Student: The target is the bacterial outer membrane lipoprotein carrier protein LolA.

Target sequence: MEMRKFAGMKLFALLIVPFLAQAQTHTDAKALLNDVYEHTLALETQHISFTNTIGAPSNGGMKERSSKGELFALGEQVRVKTDAFEFLSDGSKAYLIYPEDEEIETTASDEETSLSPADILKNYQSGYSYKMAGKAQENGKSIQYVALRPVASEEVKEILIGIDVKKLLLENYTQYGTNGVKTVFSVDSYETNVPLNEEMFNINAKEFEGFYRL

Starting binder: DDDEDRRFRWLLFFFIISFLISKLEAANDIDFLLKSESFRKELKKMRDDDDDDDDDDDDEEEEELIKKLMRREKKEVRKDLRLLVIAYMRR

The predicted pose of the binder on its target:
Amino acid sequence: MEMRKFAGMKLFALLIVPFLAQAQTHTDAKALLNDVYEHTLALETQHISFTNTIGAPSNGGMKERSSKGELFALGEQVRVKTDAFEFLSDGSKAYLIYPEDEEIETTASDEETSLSPADILKNYQSGYSYKMAGKAQENGKSIQYVALRPVASEEVKEILIGIDVKKLLLENYTQYGTNGVKTVFSVDSYETNVPLNEEMFNINAKEFEGFYRL
Amino acid sequence: DDDEDRRFRWLLFFFIISFLISKLEAANDIDFLLKSESFRKELKKMRDDDDDDDDDDDDEEEEELIKKLMRREKKEVRKDLRLLVIAYMRR
């Protein structure tokens, strides 16, 4: 089996602490993920600070690049910010923002495309098997891992999701590509139901003045 | 059933969007790309497909191939991100 995929997940921690620390336990991976989803949808606001890491095979090792970002959600409004790229939805329309170029691209479809959204979504959402994949204690958090494996062979070999079971929030998300590329989304902080300024979801705000609309 | 699948897709959209944004940032990093085995394999394919006639390993021609591949990678990531966002909006 692919033991290397779990080498950094502190496998021996499965044996001792997380099992004893849980007051409520999910035994079905799909049910656990659905509970995280339902809990997340019930939140009025979310502010996630995260680190994304992409690693690619490089001459006997792994070369990694990390970047930081912020995710804000208020109702149906969402904004994701990194240095190079932003996504913004005001609940009605969605925009891609390129801060370095001072450009904004609407995602409303005025443009014909050869690929349908369904073709893209096939790679990300349908046809997974779900397995509970062990537990860990990390910085005072009880983390439950769930492994997703695509039914059809594609560019994704496996997805590993870490969940803070006390808060019922995502802690991390790792995607293992069939080409050896590994991508990690790590939550640095997760604030729930904190005040957010609605102006941050306004594409016509002053901060975007002078941006070119594509 | 279908409701659970739709709710699971909701959770993944936000993380997939953030993930693709980070891939676009990486596609702008020439030092990272040149150390990537997959990028070097694609660069080699471009040389081989070009039927390299009598080209020497002139740094200028190599640099232009690298720039061409970088533009292609960025365009592919932008296309995928746009399509994913459209799917998110249609749900």

Tutor: All structures and binding changes here are a computational model's predictions, not experimental observations.

Student: What does Glu37→Arg/Asp80→Glu do to the binder?

Tutor: Glu37 shares a backbone hydrogen bond with the target's Pro57, while Asp80 has no lasting partner. Predicted binding is essentially unchanged, so the baseline stays. The binder shifts, Arg37 loses that bond, and Glu80 only grazes the target's Tyr124. New contacts along the binder's first helix may compensate.

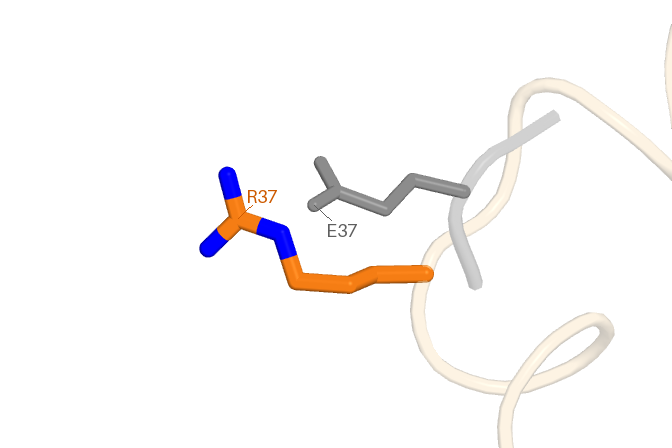
Glu37→Arg, with the old binder overlaid on the new pose and no target residue near enough to draw; close-ups show old side chains gray, new ones orange and target residues blue. The close-ups each come from a single predicted structure, whose polar contacts are dashed; a bond that most other predictions lack is treated as absent in the text.

Student: And Ser36→Glu/Leu83→Asn?

Tutor: Ser36 brushes the target's Ala56 and Pro57; Leu83, in the fourth helix, meets its Thr113, Leu115 and Ile120. The pair ties in silico and is not kept. Glu36 finds no partner, while Asn83 hydrogen-bonds to Thr113, perhaps offsetting lost hydrophobic contact.

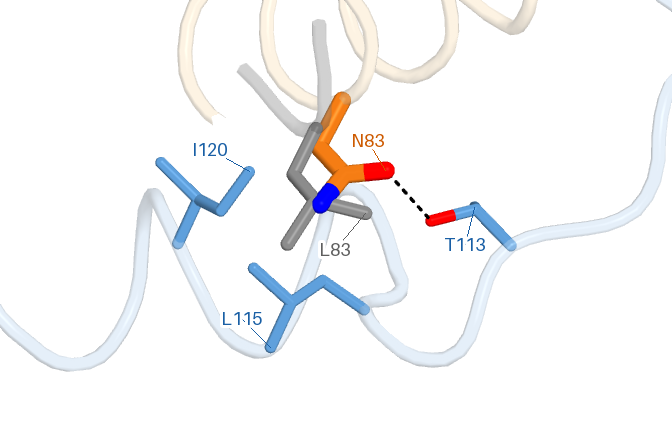
Leu83→Asn beside the target's Thr113, Leu115 and Ile120.

Student: What about Met89→Leu?

Tutor: Met89, near the binder's C-terminus, rests against the target's Ser92, Lys93 and Ala94. The mutation is predicted to strengthen binding and enters the baseline. Leu89 keeps those neighbors and adds Thr107, Ala108 and Ser109, while the binder's Arg90 gains hydrogen bonds to the target's backbone. Branched leucine probably seats this helix end more snugly.

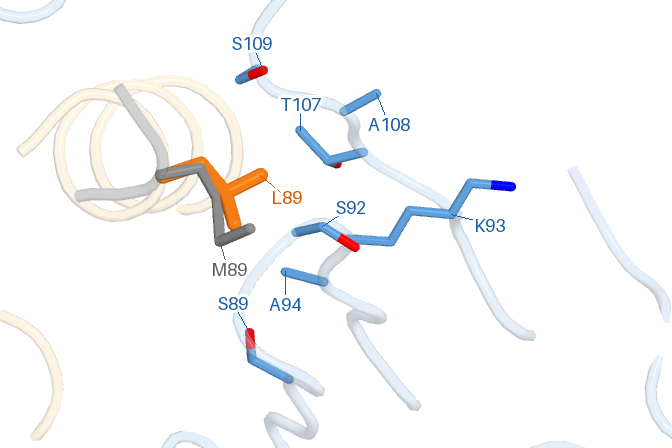
Met89→Leu among target residues including Ala94, Thr107 and Ser109.

Student: How does Phe8→Leu/Glu25→Leu fare?

Tutor: Both sit in the first helix. Phe8 touches the target's Tyr128, Tyr130 and Leu148; Glu25 forms a salt bridge with its Arg65, hydrogen-bonds to Ser67 and Thr82, and touches Ala84. Predicted binding is weaker, so both are dropped. Leu8 retains only Tyr130, and Leu25 lies against Ser66 and Ser67 without the polar bonds. Losing those bonds is a plausible cost, though either mutation could be responsible.

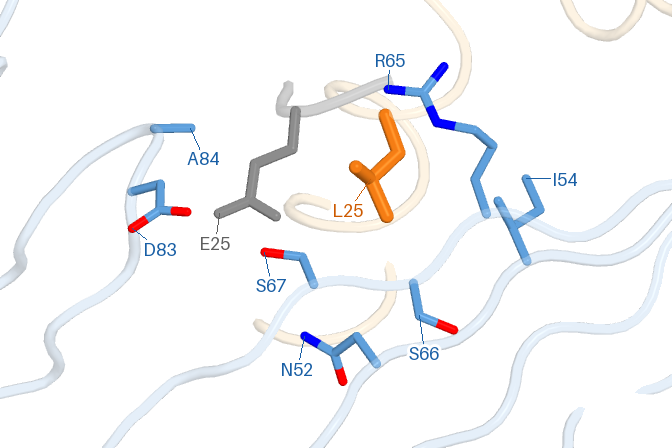
Glu25→Leu near the target's Arg65, Ser66 and Ser67.

Student: And Leu11→Trp/Phe15→Val?

Tutor: On the same helix, Leu11 contacts the target's Tyr37, and Phe15 its Tyr173 and Gln175. This variant outperforms in silico and becomes the baseline. The binder settles differently, with Trp11 against Val36 and Val15 against Tyr173 and Phe185, while its Phe14 gains the target's Phe87. Enlarging one side chain and shrinking another a turn away may suit this hydrophobic surface, but neither earns credit alone.

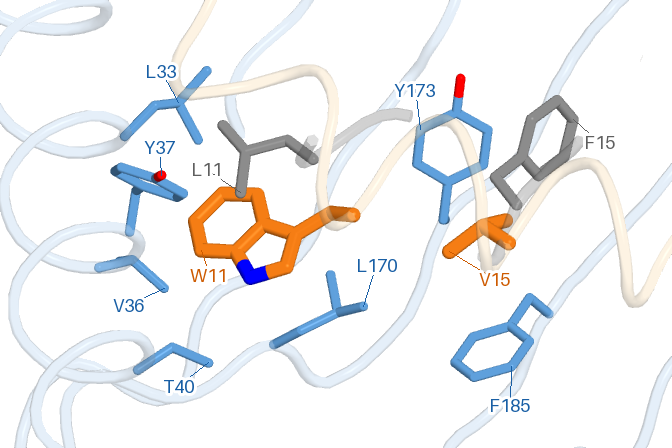
Leu11→Trp/Phe15→Val with target residues including Val36, Tyr37, Tyr173 and Phe185.

Student: What happens with Arg78→Met?

Tutor: Arg78, in the fourth helix, leans on and hydrogen-bonds to the target's Tyr98, and forms a salt bridge with its Glu105. The variant is predicted to bind far worse and is discarded. No reliable bound structure emerges, so its contacts are unknown. Methionine has length but lacks arginine's charge and hydrogen-bond donors, which likely matter here.

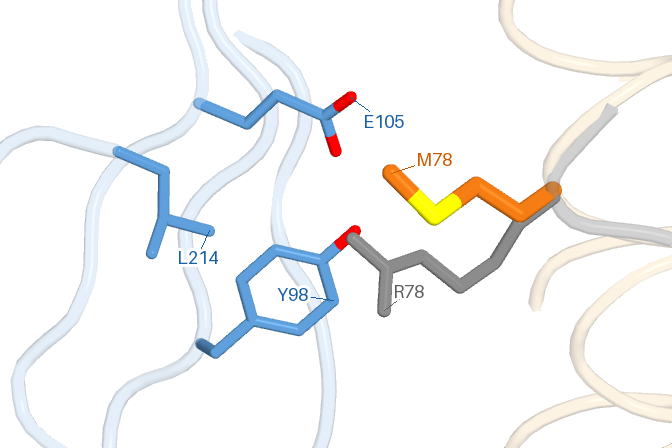
Arg78→Met overlaid on the earlier design's pose, near the target's Tyr98 and Glu105.

Student: What about Asp1→Leu/Leu89→Phe?

Tutor: Asp1 has no regular partner; Leu89 spans the target's Ser92 to Ala94 and Thr107 to Ser109. Predicted binding stays about level, and the baseline stands. Phe89 gives up the latter stretch, while Leu1 reaches the target's Ser126 and the binder's Asp2 pairs with the target's Lys30. Gains at one end may balance losses at the other.

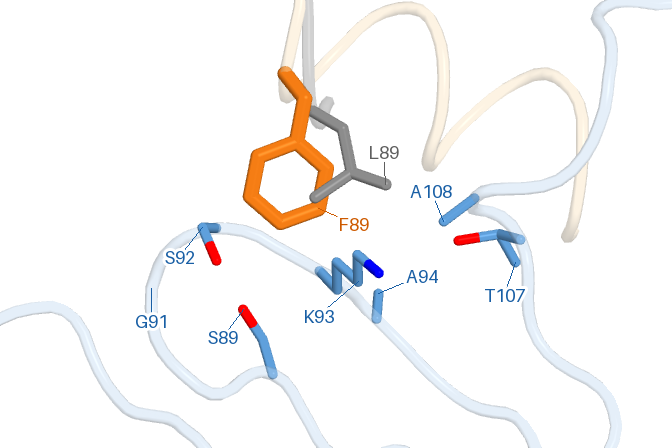
Leu89→Phe near the target's Ser92, Lys93, Ala94 and Thr107.

Student: And Glu4→His/Arg82→Phe?

Tutor: Glu4 makes no consistent contact, and Arg82 forms a salt bridge with the target's Glu111. The pair is predicted to weaken binding greatly and is rejected. In a shifted pose, His4 meets the target's Lys30 and Asn34, and Phe82 its Leu96, Glu105 and Thr107. An uncharged ring probably suits this acidic patch poorly, although His4 may contribute.

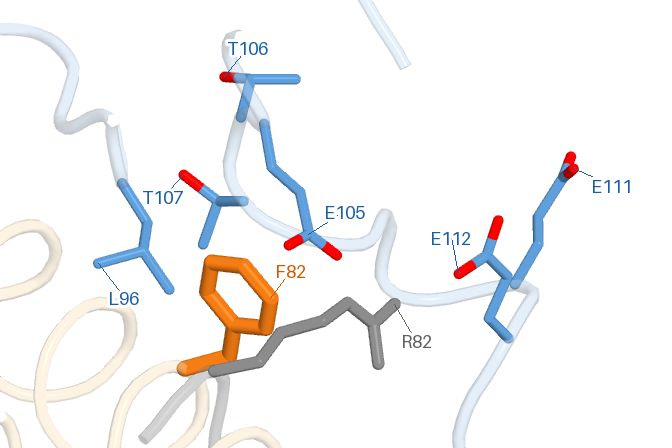
Arg82→Phe among target residues including Leu96, Glu105, Thr107 and Glu111.

Student: How about Arg78→Asn/Arg82→Ala?

Tutor: These arginines engage the target's Tyr98, Glu105 and Glu111. Predicted binding is far weaker, so both arginines stay. The complex cannot be modelled with confidence. The short, neutral replacements cannot form salt bridges, which again suggests this region wants positive charge.

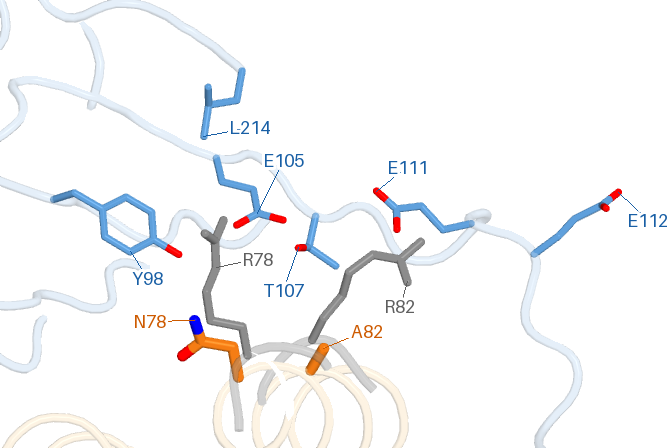
Arg78→Asn/Arg82→Ala overlaid on the earlier design's pose, near the target's Tyr98, Glu105 and Glu111.

Student: What does Asp5→Gly do?

Tutor: Asp5, early in the first helix, has no stable hold on the target. The mutation leaves predicted binding about the same and is not adopted. Gly5 has no hold either, so presumably little is at stake.

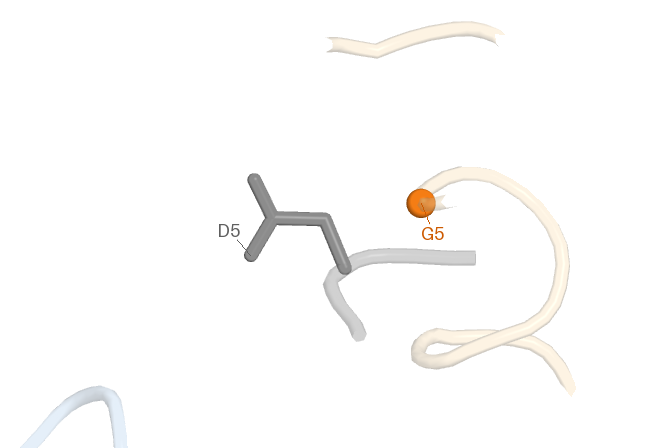
Asp5→Gly, with the old binder overlaid on the new pose and no target residue close enough to draw.

Student: And Ile17→Phe/Ser22→Ala?

Tutor: Ile17 lies against the target's Phe87; Ser22 hydrogen-bonds to its Asn52 and touches Ile54. The variant underperforms in silico and is set aside. Phe17 still meets Phe87, and Ala22 keeps both neighbors but loses the hydrogen bond. The missing hydroxyl or the bulkier ring could explain it.

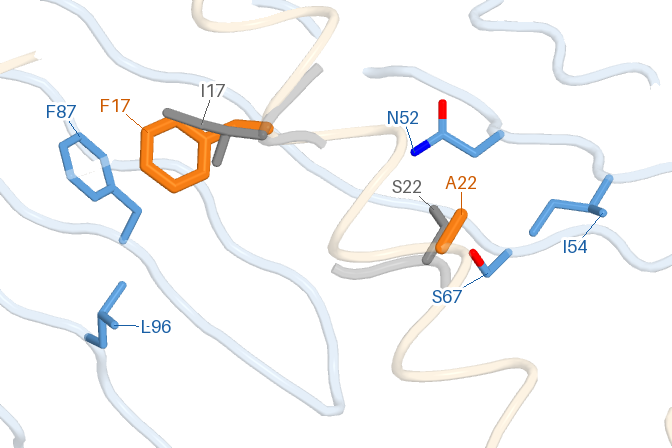
Ile17→Phe/Ser22→Ala beside the target's Asn52, Ile54 and Phe87.

Student: What about Arg78→Tyr/Leu89→Gln?

Tutor: Arg78 holds the target's Tyr98 and Glu105, and Leu89 nestles around its Ala94 and Thr107. Together the mutations are predicted to weaken binding sharply, and neither is kept. The binder moves, Tyr78 touches Tyr98 without the hydrogen bond or salt bridge, and Gln89 retains only Ala94. Losing Arg78 could suffice, given the methionine result, so glutamine's share is uncertain.

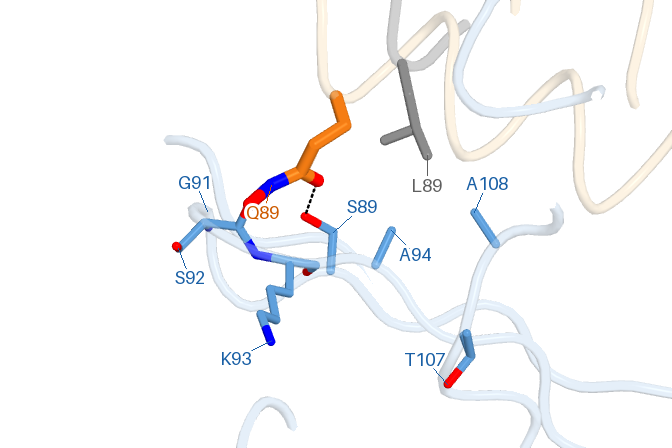
Leu89→Gln near the target's Lys93, Ala94 and Thr107.

Student: How does Phe19→Gln turn out?

Tutor: Phe19 covers the target's Asn52, Tyr173, Thr183, Val184 and Phe185. The variant is predicted to bind worse, so phenylalanine stays. Gln19 hydrogen-bonds to Gln175 and Thr183, but the binder shifts and its Phe14 leaves the target's Val78 and Phe87. The new bonds apparently cannot replace the ring's broad packing.

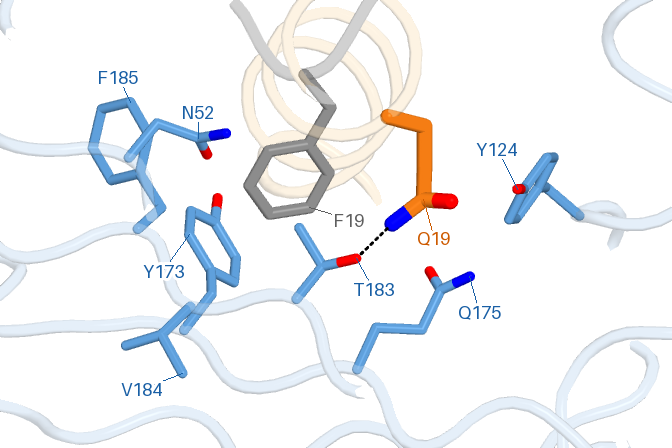
Phe19→Gln with target residues including Tyr173, Gln175, Thr183 and Phe185.

Student: And Asp29→Glu?

Tutor: Asp29, in the loop after the first helix, forms a salt bridge with the target's Arg65. Predicted binding is much weaker, and the baseline holds. Glu29 keeps that bridge, and only a distant contact, from the binder's Ala87 to the target's Pro117, disappears. The contacts do not explain so large a drop.

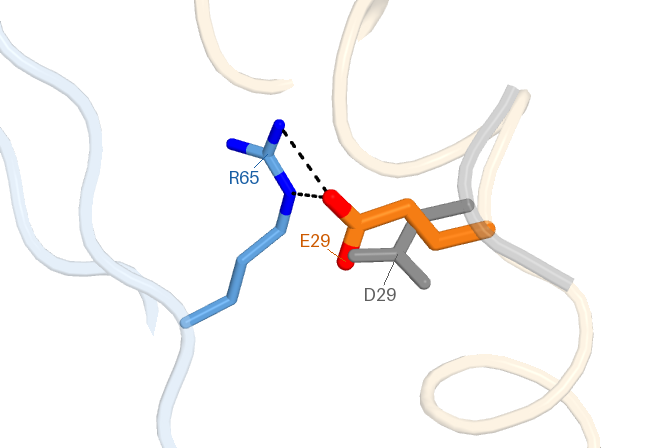
Asp29→Glu beside the target's Arg65.

Student: What about Phe8→Ile/Ser36→Thr?

Tutor: In the current baseline, Phe8 touches the target's Asn34, and Ser36 skims its Ala56 and Pro57. Predicted binding is stronger, and both mutations are kept. Ile8 meets Leu33 and Tyr130, Thr36 rests on Ala56, and the binder's Trp10 gains the target's Leu121. Closer nonpolar contact may help at either site. Leu8 appeared in a variant predicted to bind worse, but with a different companion mutation and baseline.

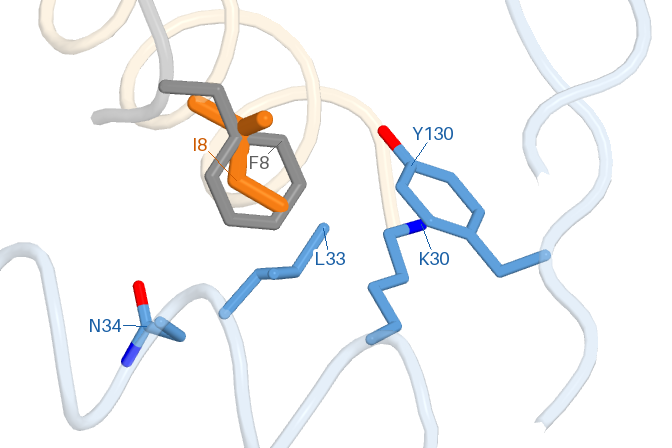
Phe8→Ile near the target's Leu33, Asn34 and Tyr130.

Student: Which design is best overall?

Tutor: This one, carrying Phe8→Ile/Leu11→Trp/Phe15→Val/Ser36→Thr/Met89→Leu. It is predicted to bind far better than the start, with a confidently modelled interface.

Final binder: DDDEDRRIRWWLFFVIISFLISKLEAANDIDFLLKTESFRKELKKMRDDDDDDDDDDDDEEEEELIKKLMRREKKEVRKDLRLLVIAYLRR

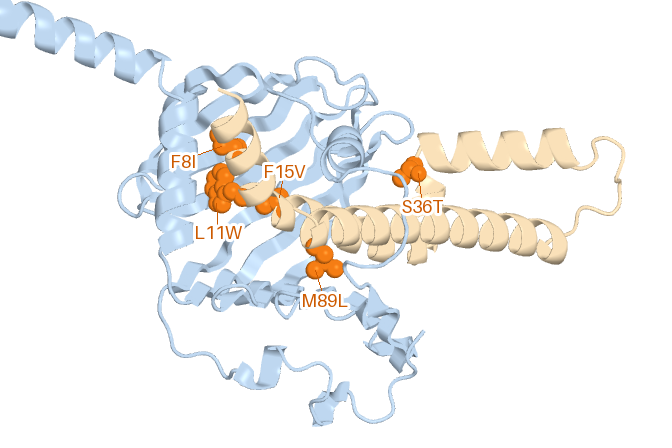
The final complex, with the target pale blue, the binder pale orange and side chains that differ from the start as orange spheres.

Student: So what does LolA want from a binder?

Tutor: The predictions favor a hydrophobic first helix: Ile8 and Trp11 by the target's Leu33, Phe14 and Ile17 on its Phe87, and a small Val15 beside an aromatic Phe19 on its Tyr173 and Phe185. Further along, they favor polar partners: Ser22 for the target's Asn52, Glu25 for its Ser67 and Thr82, and Asp29 for its Arg65. On the fourth helix, they favor Arg78 and Arg82 facing the target's Tyr98 and nearby glutamates, and Leu89 against its Ala94 and Thr107.

The evidence is most direct at binder positions 19, 29, 78 and 89, where single mutations changed predicted binding. The predictions argue against neutralizing those arginines, trading Phe19 for glutamine, or assuming that glutamate can stand in for Asp29.